# A nanobody against a cysteine-rich Clostridium protein

The target is a cysteine-rich VLP domain-containing protein from Clostridium, or possibly one domain of it.

Target sequence: MENRFCKKCLMNEVMGQAEYKHMQDYISNIDSFIKTEEKDYKERLGICMDCDNLINGMCKLCGCYVEMRAAVKKNYCPNIERKWDKIS

Starting nanobody, numbered sequentially rather than by an antibody scheme: EVQLVESGGGLVQPGGSLTLSCAASGFTFSPSYMAWYRQAPGKKRELVAGINSGGITFYMDSVKGRFTISRDNAKNSVYLQMNSLRAEDTAVYYCAALARDELGFNFDEEYWGQGTLVTVSS

Folding the sequences together gives this model.
């Protein structure tokens, strides 16, 4: 992995192939009752892709990959502005 | 009950050093995101540094190279080593936790300490 900042990268650009597959498998297996629907997921990721807190696929405010955090309906953007919020 | 107890604040001269400590209890520490925020009078609270369960660190630009965040999961503690302190670092520093499950991305609650004052002055 390159030791650099990438402000518009997501998981496939910042982790190894085996690690990326593991994370993809995890997301695909999230229980349908808690998993964010595709429309909302794409909207959340679009917001994170334009956010200054995104670095190497992770949000500085939560320290986790935005693709994983956004995949759970009850998660929220940790920014005080709440750029996206939980979904019941 | 969740507690975050900060210590190590005080008065220090410009160019000096301080180590802030935060002892955590009441939640599962090792998967949680731990962070230091600060708030100066009249300013918004801002992230200073964060550290995730895997030890990946994040810093605000103005503190990079001067501040180091670390954690000790055996002691349920997080630290902020502050070197080369400047007057603009004067603020109340808050320990913060984003409690999360074993998977490290599901946040149930945010927790905050009461803060410790750091004053950098001649």
């Amino acid at each position: 992995m390159e030791n650099r900042f990438c402000k518009k990268c997501l998981m496939n650009e910042v982790m190894g192939q085996a690690e990326y597959k593991h994370m993809q498998d995890y997301i695909s297996n999230i229980d349908s009752f808690i998993k964010t629907e595709e429309k909302d997921y794409k909207e959340r990721l679009g917001i994170c892709m334009d956010c200054d807190n995104l670095i190497n696929g992770m949000c500085k405010l939560c320290g986790c990959y935005v693709e994983m955090r956004a995949a759970v309906k009850k998660n929220y953007c940790p920014n005080i502005e709440r750029k996206w919020d939980k979904i019941s | 009950e969740v507690q975050l107890v900060e210590s190590g604040g005080g008065l220090v001269q410009p160019g000096g050093s301080l180590t802030l400590s935060c002892a955590a209890s009441g939640f599962t520490f090792s998967p949680s995101y731990m962070a230091w925020y600060r708030q100066a009078p009249g300013k918004k609270r801002e992230l200073v540094a964060g550290i995730n369960s895997g030890g990946i660190t994040f810093y605000m630009d103005s503190v990079k190279g001067r501040f180091t965040i670390s954690r000790d999961n055996a002691k349920n503690s997080v630290y902020l080593q502050m070197n080369s302190l400047r007057a603009e670092d004067t603020a109340v520093y808050y320990c913060a936790a984003l409690a999360r499950d074993e998977l490290g991305f599901n946040f149930d609650e945010e927790y905050w300490g009461q803060g410790t004052l750091v004053t950098v002055s001649s």

All structures and outcomes are computed, not measured, with each effect drawn from comparing how modelled interfaces score.

## CDR3 and CDR2 against the target's loops

The first variant, N106G in the binder's CDR3, scores level with the starting design. Asn106 only grazes the target's Val72 and Asn75, and glycine still brushes Asn75. The side chain appears to contribute little, and the loss of a hydrogen bond from the binder's Phe105 backbone to target Asn75 brings no evident net cost. The starting design remains the running best.

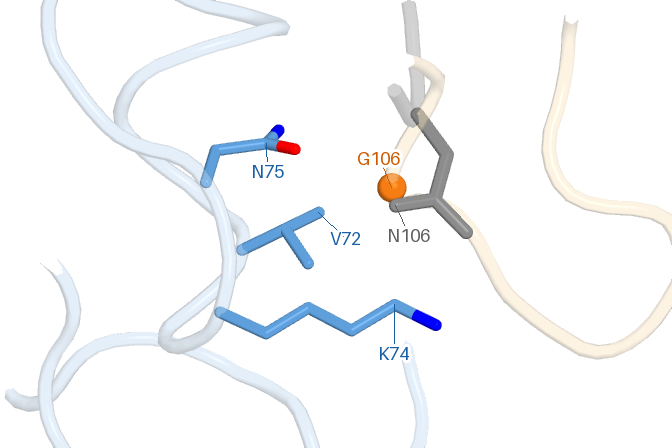
N106G near target Val72, Lys74 and Asn75, with the old side chain in gray, the new residue in orange and target residues in blue. These views use one predicted model apiece and draw its polar contacts as dashes; the text follows the consensus of the predictions, so the two can differ.

F58I, in CDR2, is predicted to be severely damaging. Phe58 lies against the target's Met58, Lys60 and Gly63, whereas the isoleucine variant cannot be placed reliably. A broad, flat ring probably covers this loop in a way that a smaller, branched side chain cannot.

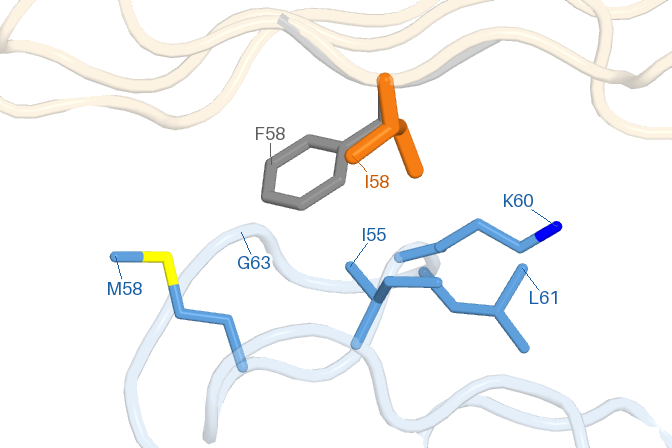
F58I laid onto the earlier design's pose, beside target Met58, Lys60 and Gly63.

In CDR3, F107Q is predicted to be tolerated, without displacing the running best. Phe107 rests on target Cys62 and Arg69 and hydrogen-bonds through its backbone to target Asn75. Glutamine instead meets the target's Lys74, while the binder's Asp108 gains a salt bridge with target Arg69. That charge pair may offset the lost aromatic packing.

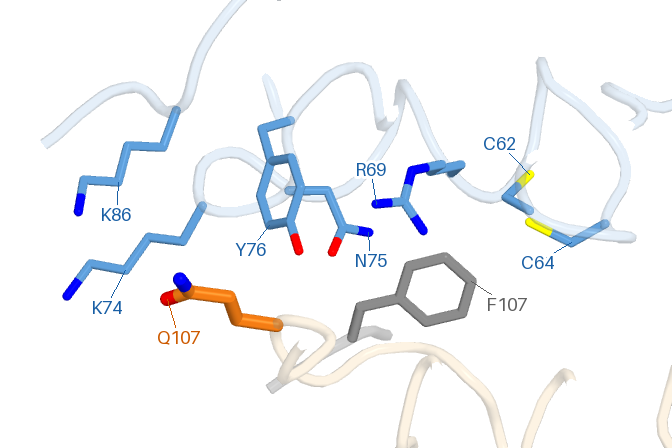
F107Q among target residues including Cys62, Arg69, Lys74 and Asn75.

## Around target Cys62, and CDR1

The CDR3 substitution L98D scores below the running best. Leucine's contact with target Cys62 gives way to a salt bridge with target Arg69, and the binder's Phe105 and Glu110 lose their hydrogen bonds to target Asn75 and Tyr76. Aspartate is costly to strip of water, and its charge pairing seems not to repay these losses.

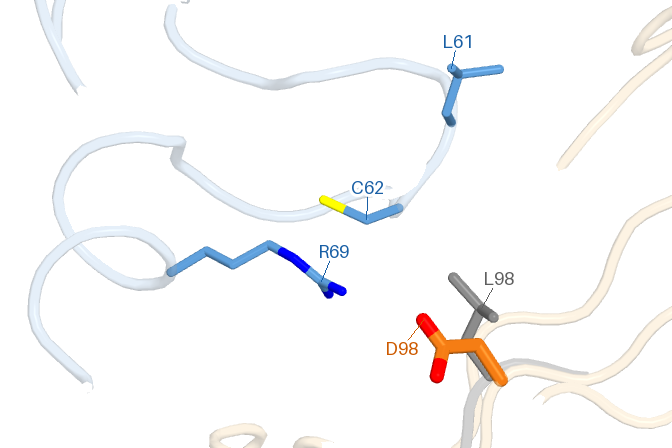
L98D with target Leu61, Cys62 and Arg69.

S32G, in CDR1, scores far below the running best. Ser32 has no persistent contact with the target, yet the variant lacks a dependable pose. Contacts do not explain this, although glycine might loosen the loop that presents the binder's Tyr33.

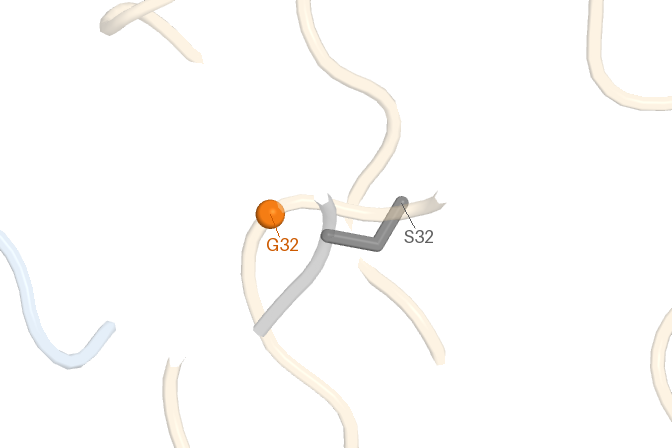
S32G, with no target residue close enough to be drawn.

Back in CDR3, R100M is predicted to be helpful. Arg100 hydrogen-bonds to the backbone of target Cys62, while methionine nestles against both Cys62 and Cys64. Its flexible, uncharged thioether plausibly suits this sulfur-rich patch better than a guanidinium group does. The binder's Phe105 also switches its backbone hydrogen bond from target Asn75 to Arg69, and the binder's Asn106 gains one to Asn75. This variant becomes the running best.

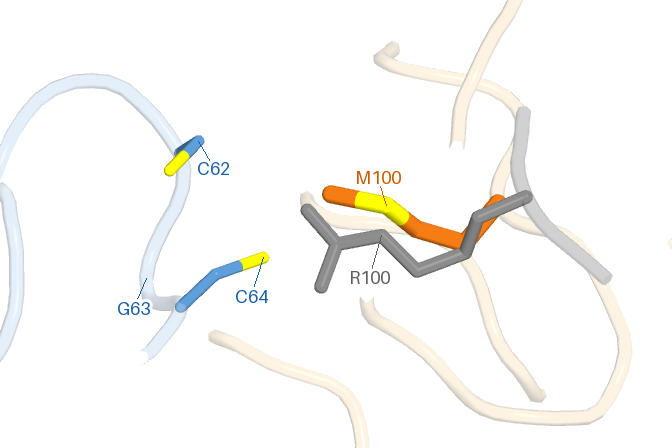
R100M beside target Cys62, Gly63 and Cys64.

## CDR3 beside target Tyr76

Added to R100M, E110I scores above the running best and is also carried forward. Glu110 hydrogen-bonds to target Tyr76, but isoleucine finds no lasting partner on the target. Instead, the backbone of the binder's Asp108 takes up a hydrogen bond to Tyr76. The benefit thus looks indirect, perhaps reflecting a better loop shape or less crowding of negative charge in this acidic stretch.

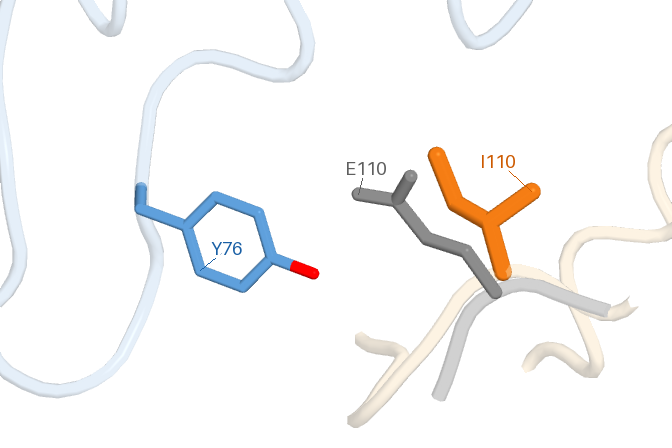
E110I with target Tyr76.

On this doubly substituted binder, F107Y is predicted to be very harmful. Phe107 now sits against target Arg69 and Tyr76, and tyrosine leaves them for target Lys74. The binder's Phe105 gains contact with target Val72, but its Met100 parts from target Cys62 and its Asn106 loses the bond to target Asn75. The added hydroxyl may be hard to accommodate at the original site.

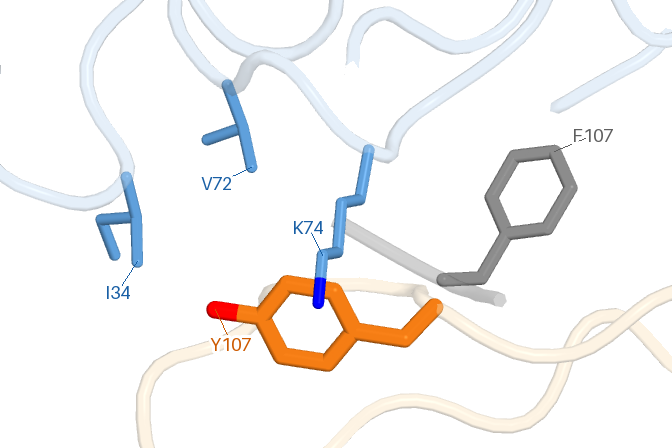
F107Y with the old binder laid onto the new pose, showing target Ile34, Val72 and Lys74.

## CDR1 on the target's Lys60 to Gly63 loop

Y33T falls far below the running best in score. The binder's Tyr33 hydrogen-bonds to the backbone of target Lys60 and spreads across Leu61, Cys62 and Gly63 of the same loop. With threonine, the modelled arrangement becomes uncertain. Threonine keeps a hydroxyl but presumably lacks the reach and surface that the ring provides.

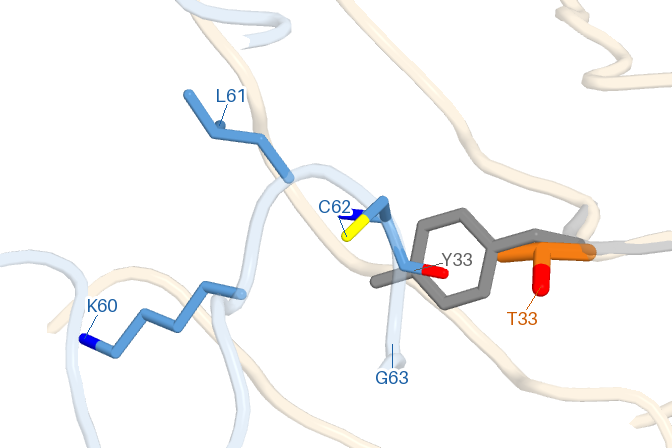
Y33T laid onto the earlier design's pose, with target Lys60, Leu61, Cys62 and Gly63.

## CDR3 across the target's helices and loops

F105R is predicted to be harmful. Phe105 touches the target's helical Met23 and Met68, whereas arginine touches target Tyr26 and Met68. The backbone hydrogen bond to target Arg69 survives, and the binder's Phe107 gains contact with target Pro78. The likely cost is a charge placed where a nonpolar ring matched the methionines.

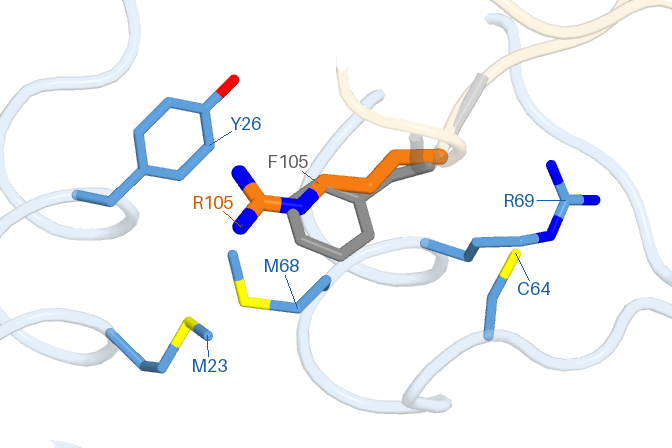
F105R near target Met23, Tyr26, Met68 and Arg69.

The reversion M100R scores far below the running best. Arginine recovers its hydrogen bond to the backbone of target Cys62 but gives up methionine's packing against Cys62 and Cys64. Elsewhere, the binder's Phe58 loses target Ile55 and its Phe107 reaches target Pro78. Methionine thus outscores arginine with either glutamate or isoleucine at binder position 110, supporting a preference for nonpolar contact at the cysteines.

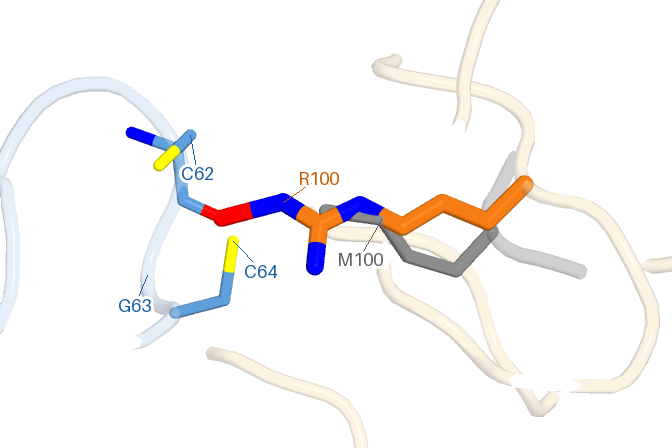
M100R beside target Cys62, Gly63 and Cys64.

With D108G, the binder scores below the running best. Glycine keeps aspartate's backbone hydrogen bond to target Tyr76, but the binder's Leu103 loses contact with target Tyr26. Extra backbone freedom may unsettle other parts of CDR3.

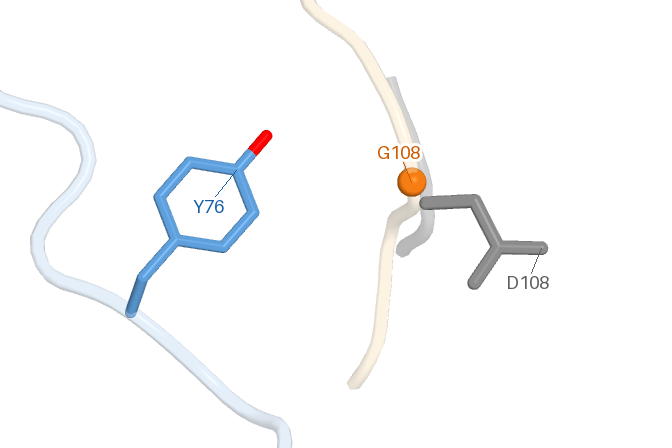
D108G with target Tyr76.

F107W is predicted to be highly damaging. Tryptophan retains phenylalanine's contacts with target Arg69 and Tyr76 and adds target Pro78, so the contacts alone do not account for the result. The larger ring may fit only with strain.

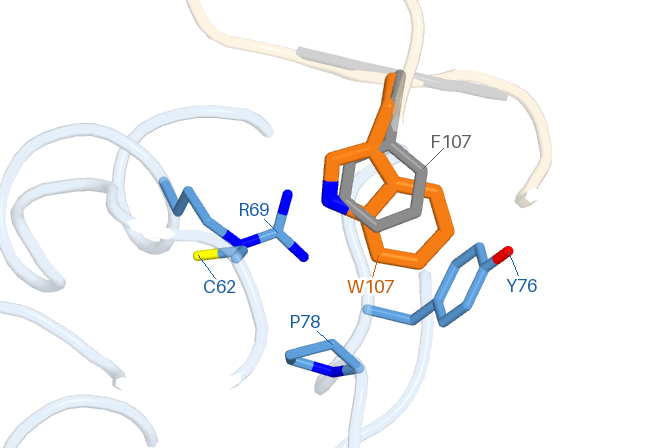
F107W with target Cys62, Arg69, Tyr76 and Pro78.

## CDR2 at target Met58

I56P scores below the running best. Ile56 leans on the target's Met58, and proline keeps no regular contact with the target. Both the missing hydrophobic contact and proline's restricted backbone could contribute.

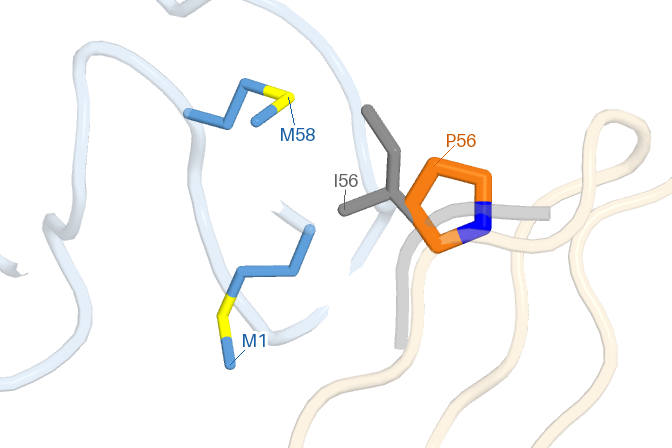
I56P with target Met1 and Met58.

## CDR3 at the target's cysteines and Arg69

M100P is predicted to do great harm. Methionine's contacts with target Cys62 and Cys64 vanish, and proline replaces neither. The binder's Leu103 and Phe107 lose target Tyr26 and Tyr76 respectively, and its Phe105 loses the backbone bond to target Arg69, although its Asn106 gains packing against target Asn75. Such widespread changes suggest that proline reshapes the loop.

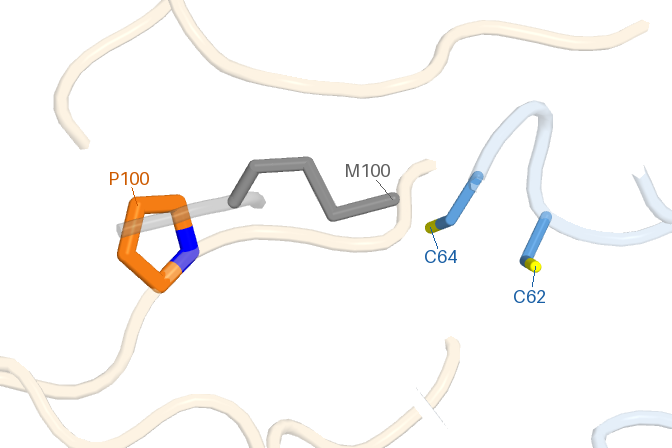
M100P beside target Cys62 and Cys64.

F107V scores far below the running best. Valine gives up the ring's contacts with target Arg69 and Tyr76 and merely skims target Lys74. The binder's Phe105 and Asn106 lose their hydrogen bonds to target Arg69 and Asn75. New interactions do not compensate: binder Phe105 meets target Val72, binder Glu109 forms a salt bridge with target Arg82, and the binder's Ile110 backbone bonds to target Tyr76. Since larger rings also fare poorly, this arrangement of CDR3 seems closely fitted to phenylalanine.

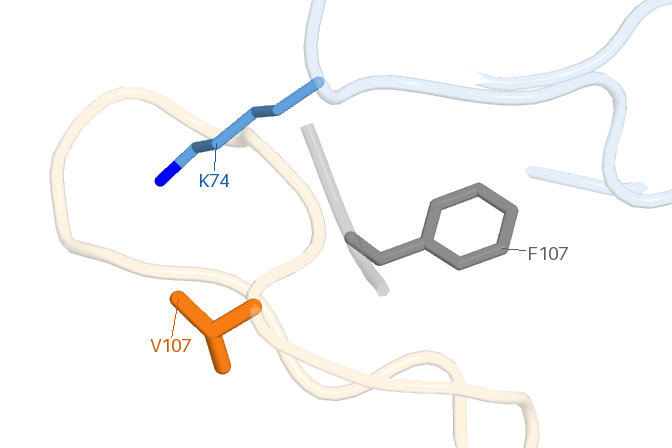
F107V with the old binder laid onto the new pose, showing target Lys74.

## The interface as a whole

The best design overall carries R100M and E110I. It scores far above the starting nanobody, and its interface is predicted with confidence.

Final sequence: EVQLVESGGGLVQPGGSLTLSCAASGFTFSPSYMAWYRQAPGKKRELVAGINSGGITFYMDSVKGRFTISRDNAKNSVYLQMNSLRAEDTAVYYCAALAMDELGFNFDEIYWGQGTLVTVSS

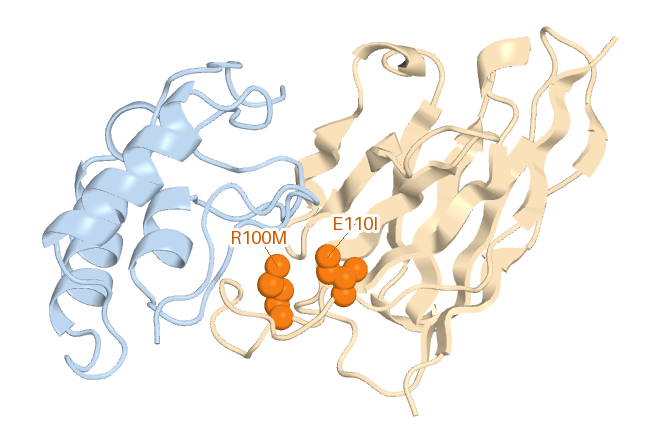
The whole final complex, with the target in pale blue, the binder in pale orange and the side chains changed by R100M and E110I as orange spheres.

The predictions favor a binder that covers the target's Ile55 to Cys64 region with aromatic and nonpolar side chains. That means rings at binder Tyr33 and Phe58, aliphatic groups at Ile56 and Leu98, and methionine at position 100 against the cysteines. The binder's Leu47 and Asn52 also contact this region but are untested.

Further along CDR3, the favored binder sets Leu103 and the nonpolar ring of Phe105 against the target's helical residues. Its Phe105 backbone, Asn106 and Asp108 backbone hydrogen-bond to target Arg69, Asn75 and Tyr76 respectively. Binder position 107 prefers phenylalanine to tyrosine, tryptophan or valine in the improved design, although glutamine is tolerated in the starting one. Position 110 prefers isoleucine to glutamate despite making no sustained contact.

The predictions disfavor the charged residues tried at binder positions 98, 100 and 105, smaller branched side chains at 33 and 58, proline at 56 and 100, and glycine at 32 and 108. On this surface, an added salt bridge or hydrogen bond is not by itself a sign of stronger predicted binding, particularly when it displaces nonpolar packing.